Q: A phenylalanine sits among loops crowded with aspartate and glutamate on this target, a DUF6630 domain-containing protein from Ruminococcus. Its sequence is: MGLFDKFKKIQNNDSAENSKMIAEIFRIICKGKESVDAEIAECTNSTKDYAEKNKVQFSERGISSDDADADTLMWIGCVDILINNSYAAELDFSCEVEDLIFSIGKLESFSAENITLDVKDFSYDDDITVWLDELDKKLTERGLCIGGIDIDSDSYVVFLTDINTLGKLKDSACSIGRRIDYAKNL

The starting design, a 90-residue minibinder, is: MTELERWQRRRDALLEIMRASVRERRAKRRGIFERAERDGGGSPEARAAAAEEARALRARYEVLWAGLKPEHAPVFVTVLRLQKADKEAQ

This is the structural model for those sequences.
Amino acid sequence: MGLFDKFKKIQNNDSAENSKMIAEIFRIICKGKESVDAEIAECTNSTKDYAEKNKVQFSERGISSDDADADTLMWIGCVDILINNSYAAELDFSCEVEDLIFSIGKLESFSAENITLDVKDFSYDDDITVWLDELDKKLTERGLCIGGIDIDSDSYVVFLTDINTLGKLKDSACSIGRRIDYAKNL
Amino acid sequence: MTELERWQRRRDALLEIMRASVRERRAKRRGIFERAERDGGGSPEARAAAAEEARALRARYEVLWAGLKPEHAPVFVTVLRLQKADKEAQ
């Protein structure tokens, strides 16, 4: 076994560690829902095959499996898994407050919380960072907040979690060169 | 500065243009309603006319935004490809 093969093994171990971290991050966000976690595992364990199987989905973002490295494909793929299963919502850069509030209300993790949001309670003429801050203020008495997943797109990917969990997700994402934070900070 | 860094800056600048246009539309919308209160006395008729003007304003910005998305998409993909190439070179 040559020196070049040893370098490949080291790189594969680092990639396997990144894949495990990505899978754990997204498992936490989907609240361990078994069916969703199985899709996440498929995406992170067999990323190129997953991207080819789901090429129509990736093409909606304008990318193919040849356009990005494996870690980026699994990051974006896992975001799409969350969105398709209502554990995250993607909001256009031009969204209105109604779009944000209704999308949050449809999240599976939000439905599990007995919380009612009224669009009328939000500042109509502000931007999404103001509305996200207002939303966090309403959620904080329950220990909850709105997290965001950065995919370098023109959209906001948001999810509901508890404050302590968001702190752990932020650190975990940072450790693999990714960004998760309070959505208002993205 | 590397090619990757140059394209990342272009991506970020374009995103800021998109987000700034949203803020610009909202500032203009606020002005429409402020004038309805100031000049129209806040009457139901003045507020209804302001709401119609605000819908027309949004429609113009939706055209602008629809034009910006096709400019963003190829920049986003180019950055992905350059990030992949950079990673493979390391």

How do they meet?

A: Every structure and outcome here is a computed prediction, untested by experiment. The binder lays two helices across the site. Its M18, V22 and W65 gather around that phenylalanine, target F93, while its arginines and lysines reach toward the surrounding acids.

Q: Is R26E+L80N bad news for binding?

A: Yes, predicted binding is far worse, and no reliable pose emerges. In helix 1, R26 pairs with target E96, hydrogen-bonds to the backbone of C95 and D126, and rests against W131. Glutamate probably meets repulsion there. In helix 2, asparagine replaces a leucine that covers target I63 and A68, so either edit could be responsible.

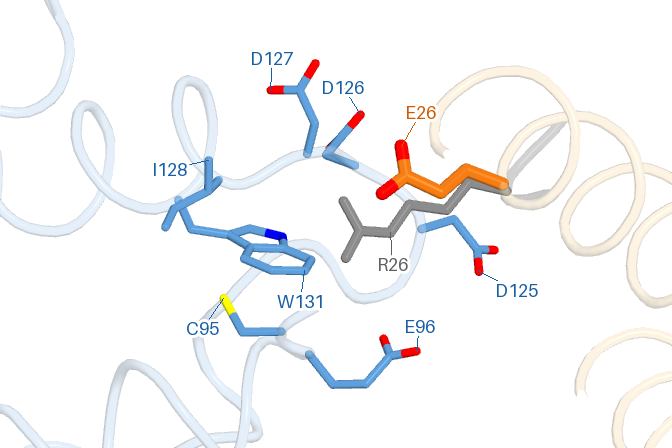
R26E on the earlier pose near target E96, D126 and W131, with the old side chain gray, the new one orange and target residues blue. Throughout, dashed lines are the polar contacts of just the one model drawn; some don't hold up in repeat predictions, and the text doesn't count them.

Q: Should R11Q+R26V+R81E bind worse than the current lead?

A: Yes, it is expected to be much worse, with no dependable placement. The three arginines form salt bridges with target D152, E96 and D67, respectively. Glutamine and valine cannot supply that charge, and glutamate reverses it.

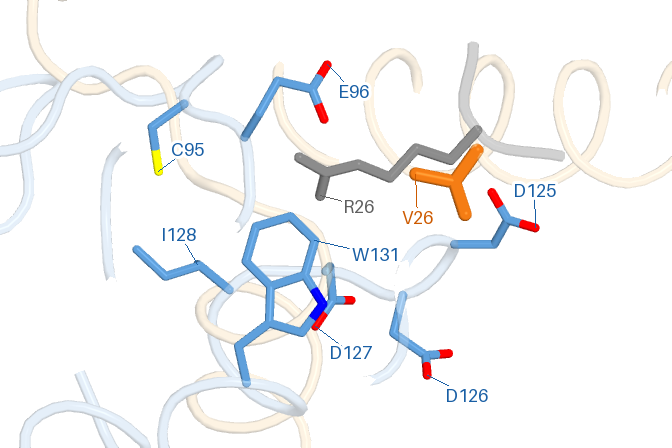
R26V on the earlier pose, near target C95, E96 and D126.

Q: What does V22E+R23H+R29K do to complex formation?

A: It is predicted to leave it about unchanged, so the starting design stays. E22 lies against target F93 and S94, as valine does. H23 hydrogen-bonds to target D127, which arginine only grazes. K29 trades a salt bridge with target D125 for one with E96, while binder R19 loses its hydrogen bond to target Y156. Gains and losses may cancel.

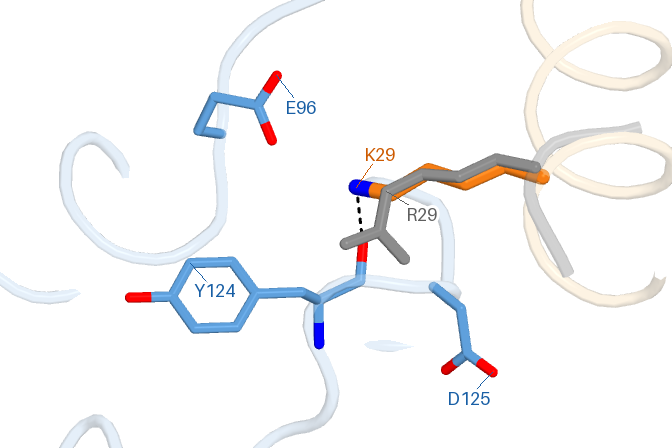
R29K, with the old binder laid onto the new pose, near target E96, Y124 and D125.

Q: Does R19K+R25K+K87D raise, lower or preserve binding?

A: It lowers predicted binding sharply, leaving the pose uncertain. R19 hydrogen-bonds to target Y156 and R25 pairs with target E96; lysine keeps their charge but has less reach. In helix 2, K87D puts an acid where lysine pairs with target D71, a plausible source of repulsion.

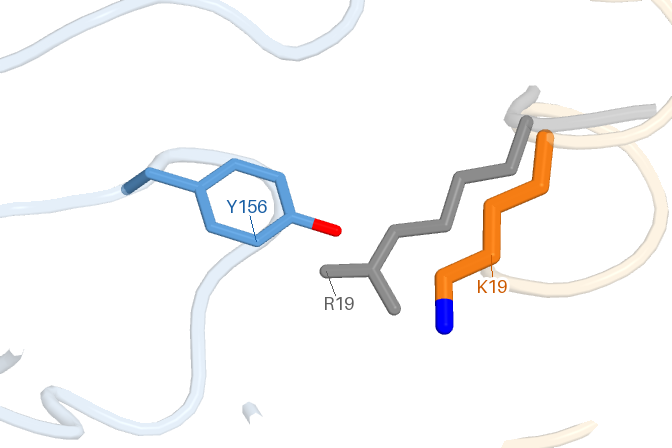
R19K beside target Y156.

Q: Does R25Q+K69Q+K84E raise binding?

A: It doesn't; modelled binding falls steeply. The pose shifts, and the salt bridges from R25 to target E96 and from K69 to target D92 disappear. K84 hydrogen-bonds to the backbone of target D66, whereas E84 finds no lasting partner. New salt bridges elsewhere apparently fail to compensate.

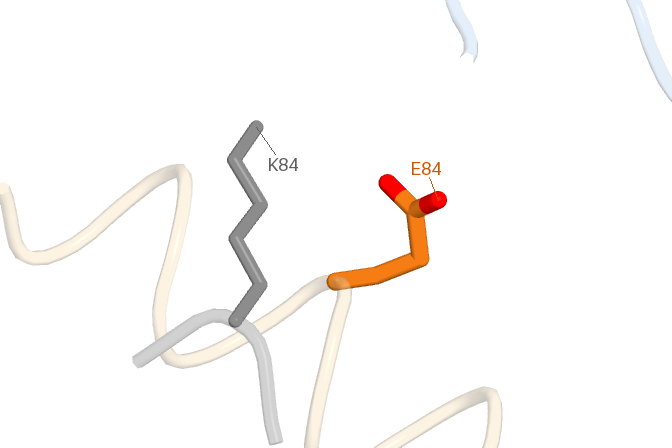
K84E, with the old binder laid onto the new pose and no target residue close enough to draw.

Q: How does R30K+R81D affect the thermodynamic favourability of binding?

A: It goes far down in the prediction, and no convincing pose remains. R30 hydrogen-bonds to the backbone of target D125, and lysine at least keeps its charge. R81D turns the partner of target D67 into another acid, making it the likelier culprit.

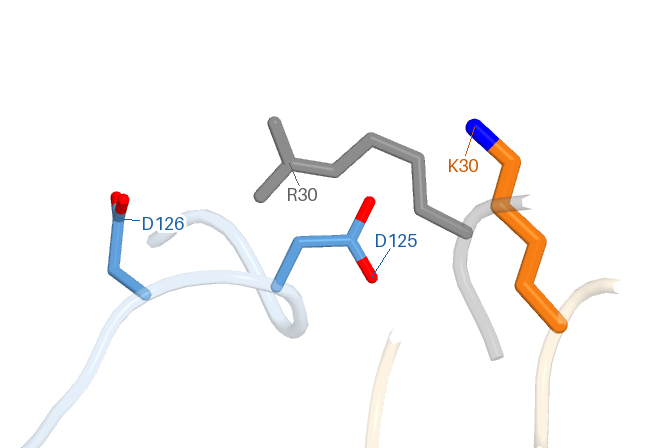
R30K near target D125 and D126.

Q: Is R30K+A73R bad news for binding?

A: No, predicted binding improves, and this variant becomes the current lead. K30 leans on target D125 without the old hydrogen bond. In helix 2, A73 has no steady contact, but arginine reaches the backbone of target E60 and lies against R61. That added reach may explain the gain, though the edits come together.

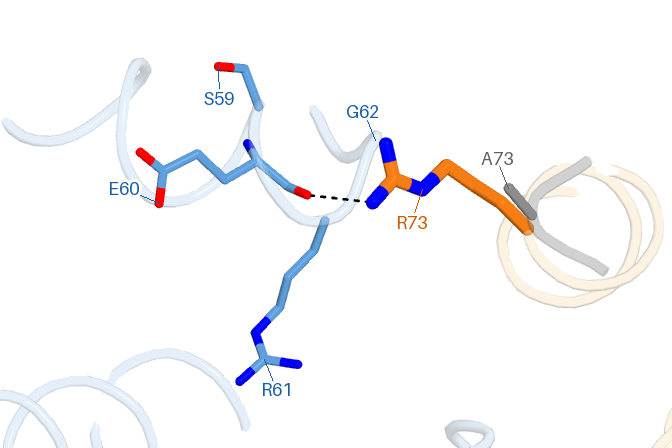
A73R beside target E60, R61 and G62.

Q: Should K30R+R73N+V77T bind worse than the current lead?

A: Yes, it is expected to bind worse. The restored R30 only brushes target D125, and N73 loses hold of target E60 and R61, probably because it is too short. T77 touches target D67 just as valine does.

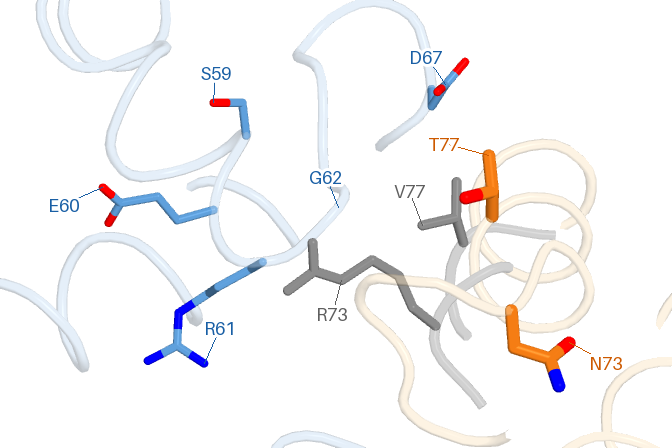
V77T and R73N, near target E60, R61 and D67.

Q: What does K69R+R73L+F76Y do to complex formation?

A: Little change is predicted, and the current lead stays. R69 keeps the salt bridge to target D92, loses one to D154 and adds a hydrogen bond to S94. L73 gives up the bond to target E60 and touches G62. Y76 keeps phenylalanine's packing and adds a hydrogen bond to the backbone of target I151. Arginine at binder position 73 thus seems replaceable, at least in this company.

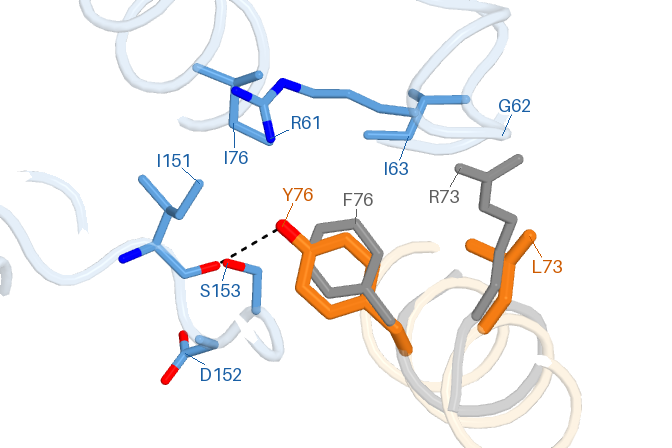
F76Y and R73L, near target G62, I63 and I151.

Q: Does D12R+R23H+R26N raise, lower or preserve binding?

A: It greatly lowers predicted binding, with no trustworthy pose. In the current lead, D12 touches target M1 and R23 touches target D127. R23H is tolerated in an earlier variant, so suspicion falls more on R26N: short, neutral asparagine cannot reproduce arginine's salt bridges to target E96 and D127.

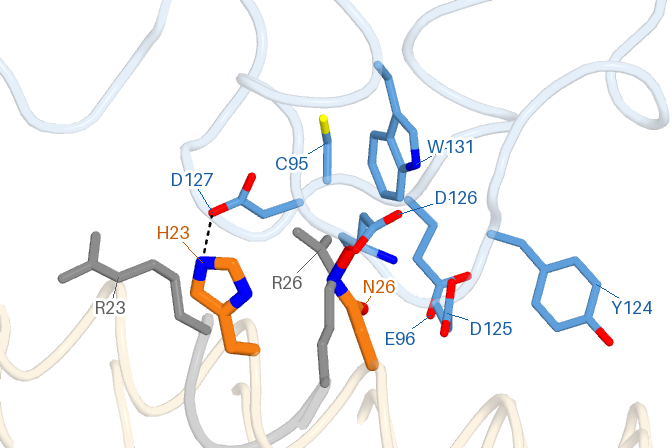
R26N and R23H, near target E96, D126 and D127.

Q: Does L15R+H72F+F76R raise binding?

A: It does in the prediction, and all three edits join the current lead. R15 keeps leucine's contact with target D154 and adds a hydrogen bond to the backbone of S153. F72 covers target S153 and D154, as histidine does. R76 gives up packing on target I63 but hydrogen-bonds to the backbone of I151 and D152. This acidic loop plausibly welcomes positive hydrogen-bond donors, though no single edit can take the credit.

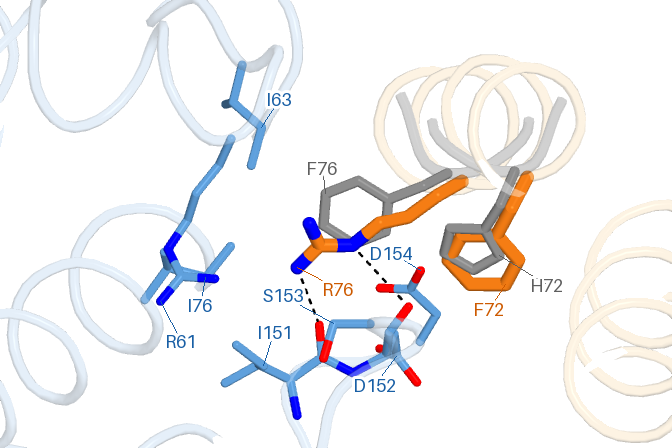
F76R and H72F along target I151, D152, S153 and D154.

Q: How does M18Q+K30R+F33R affect the favourability of binding?

A: It drops a long way in the prediction. Q18 still touches target F93 and now hydrogen-bonds to D154. R30 only skims target D125, while R33 forms a salt bridge with it where phenylalanine has no steady contact. But the pose moves, and binder R15, R19 and K69 lose packing. Methionine may seat better against target F93, although the contacts don't settle the cause.

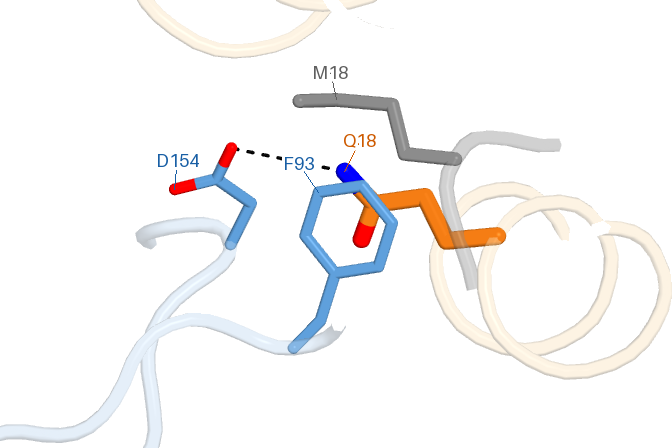
M18Q beside target F93 and D154.

Q: Is L4K+R76S+D86A bad news for binding?

A: Yes, predicted binding is far poorer, and the pose is unresolved. Neither L4 nor D86 steadily touches the target. That points to R76S, since serine is probably too small to reach the backbone of target I151 and D152 or fill the space an aromatic ring can.

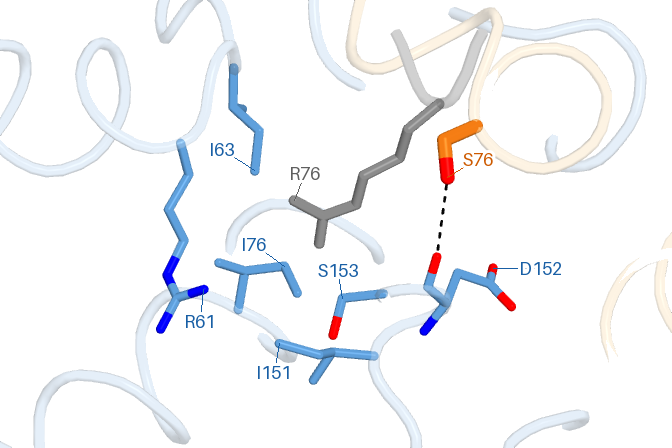
R76S near target I151, D152 and S153.

Q: Should R15K+F72M+K84E bind worse than the current lead?

A: Yes, far worse is expected, with no credible pose. K15 may miss arginine's bond to target S153, and M72 removes a flat ring from target S153 and D154. K84E again sets an acid beside target D66 and D69, which probably repel it.

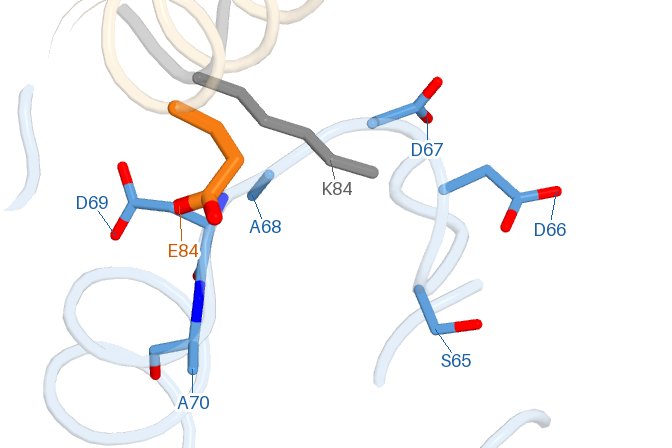
K84E on the earlier pose, near target D66, A68 and D69.

Q: What does Q8E+R25M+R73L do to complex formation?

A: It is predicted to be strongly disfavoured. The pose slides, and E8, replacing a glutamine with no steady partner, just grazes target G177. M25 loses the salt bridge to target E96. L73 leaves target E60 and nestles against R61, I63 and I76, while binder R76 loses its bond to target I151. Since R73L is tolerated earlier, the lost charge at binder position 25 is the stronger suspect.

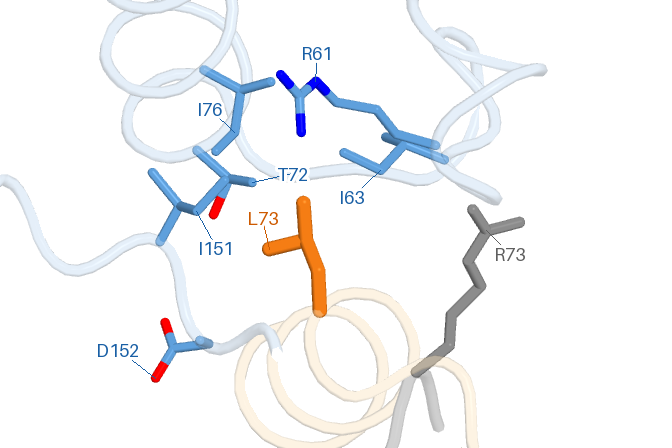
R73L, with the old binder laid onto the new pose, near target R61, I63 and I76.

Q: Which design is best overall?

A: The one carrying L15R+R30K+H72F+A73R+F76R, predicted to bind far better than the start, with a confidently modelled interface: MTELERWQRRRDALREIMRASVRERRAKRKGIFERAERDGGGSPEARAAAAEEARALRARYEVLWAGLKPEFRPVRVTVLRLQKADKEAQ

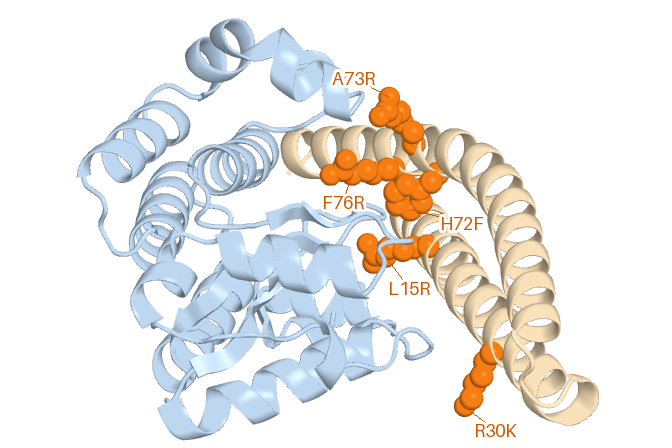
The final complex, with the target pale blue, the binder pale orange and side chains that differ from the start as orange spheres.

Q: What does this target want from a binder?

A: The predictions favour long, positive side chains around a small nonpolar patch. Binder M18, V22 and W65 cover target F93, though position 22 can tolerate glutamate. Binder R25 and R26 hold target E96, with R26 also bonding to nearby backbone. Binder R81, K84 and K87 follow the acidic stretch from target D66 to D71.

Along target I151 to D154, the favoured set is binder R11, R15, F72 and R76. Binder position 73 appears to need enough length to reach target E60 to G62, and position 69 a positive charge for target D92.

The predictions argue against acids at binder positions 26, 81, 84 and 87, against replacing R25 or R26, and against a tiny side chain at 76. Because the edits come in groups, each of these preferences is an inference.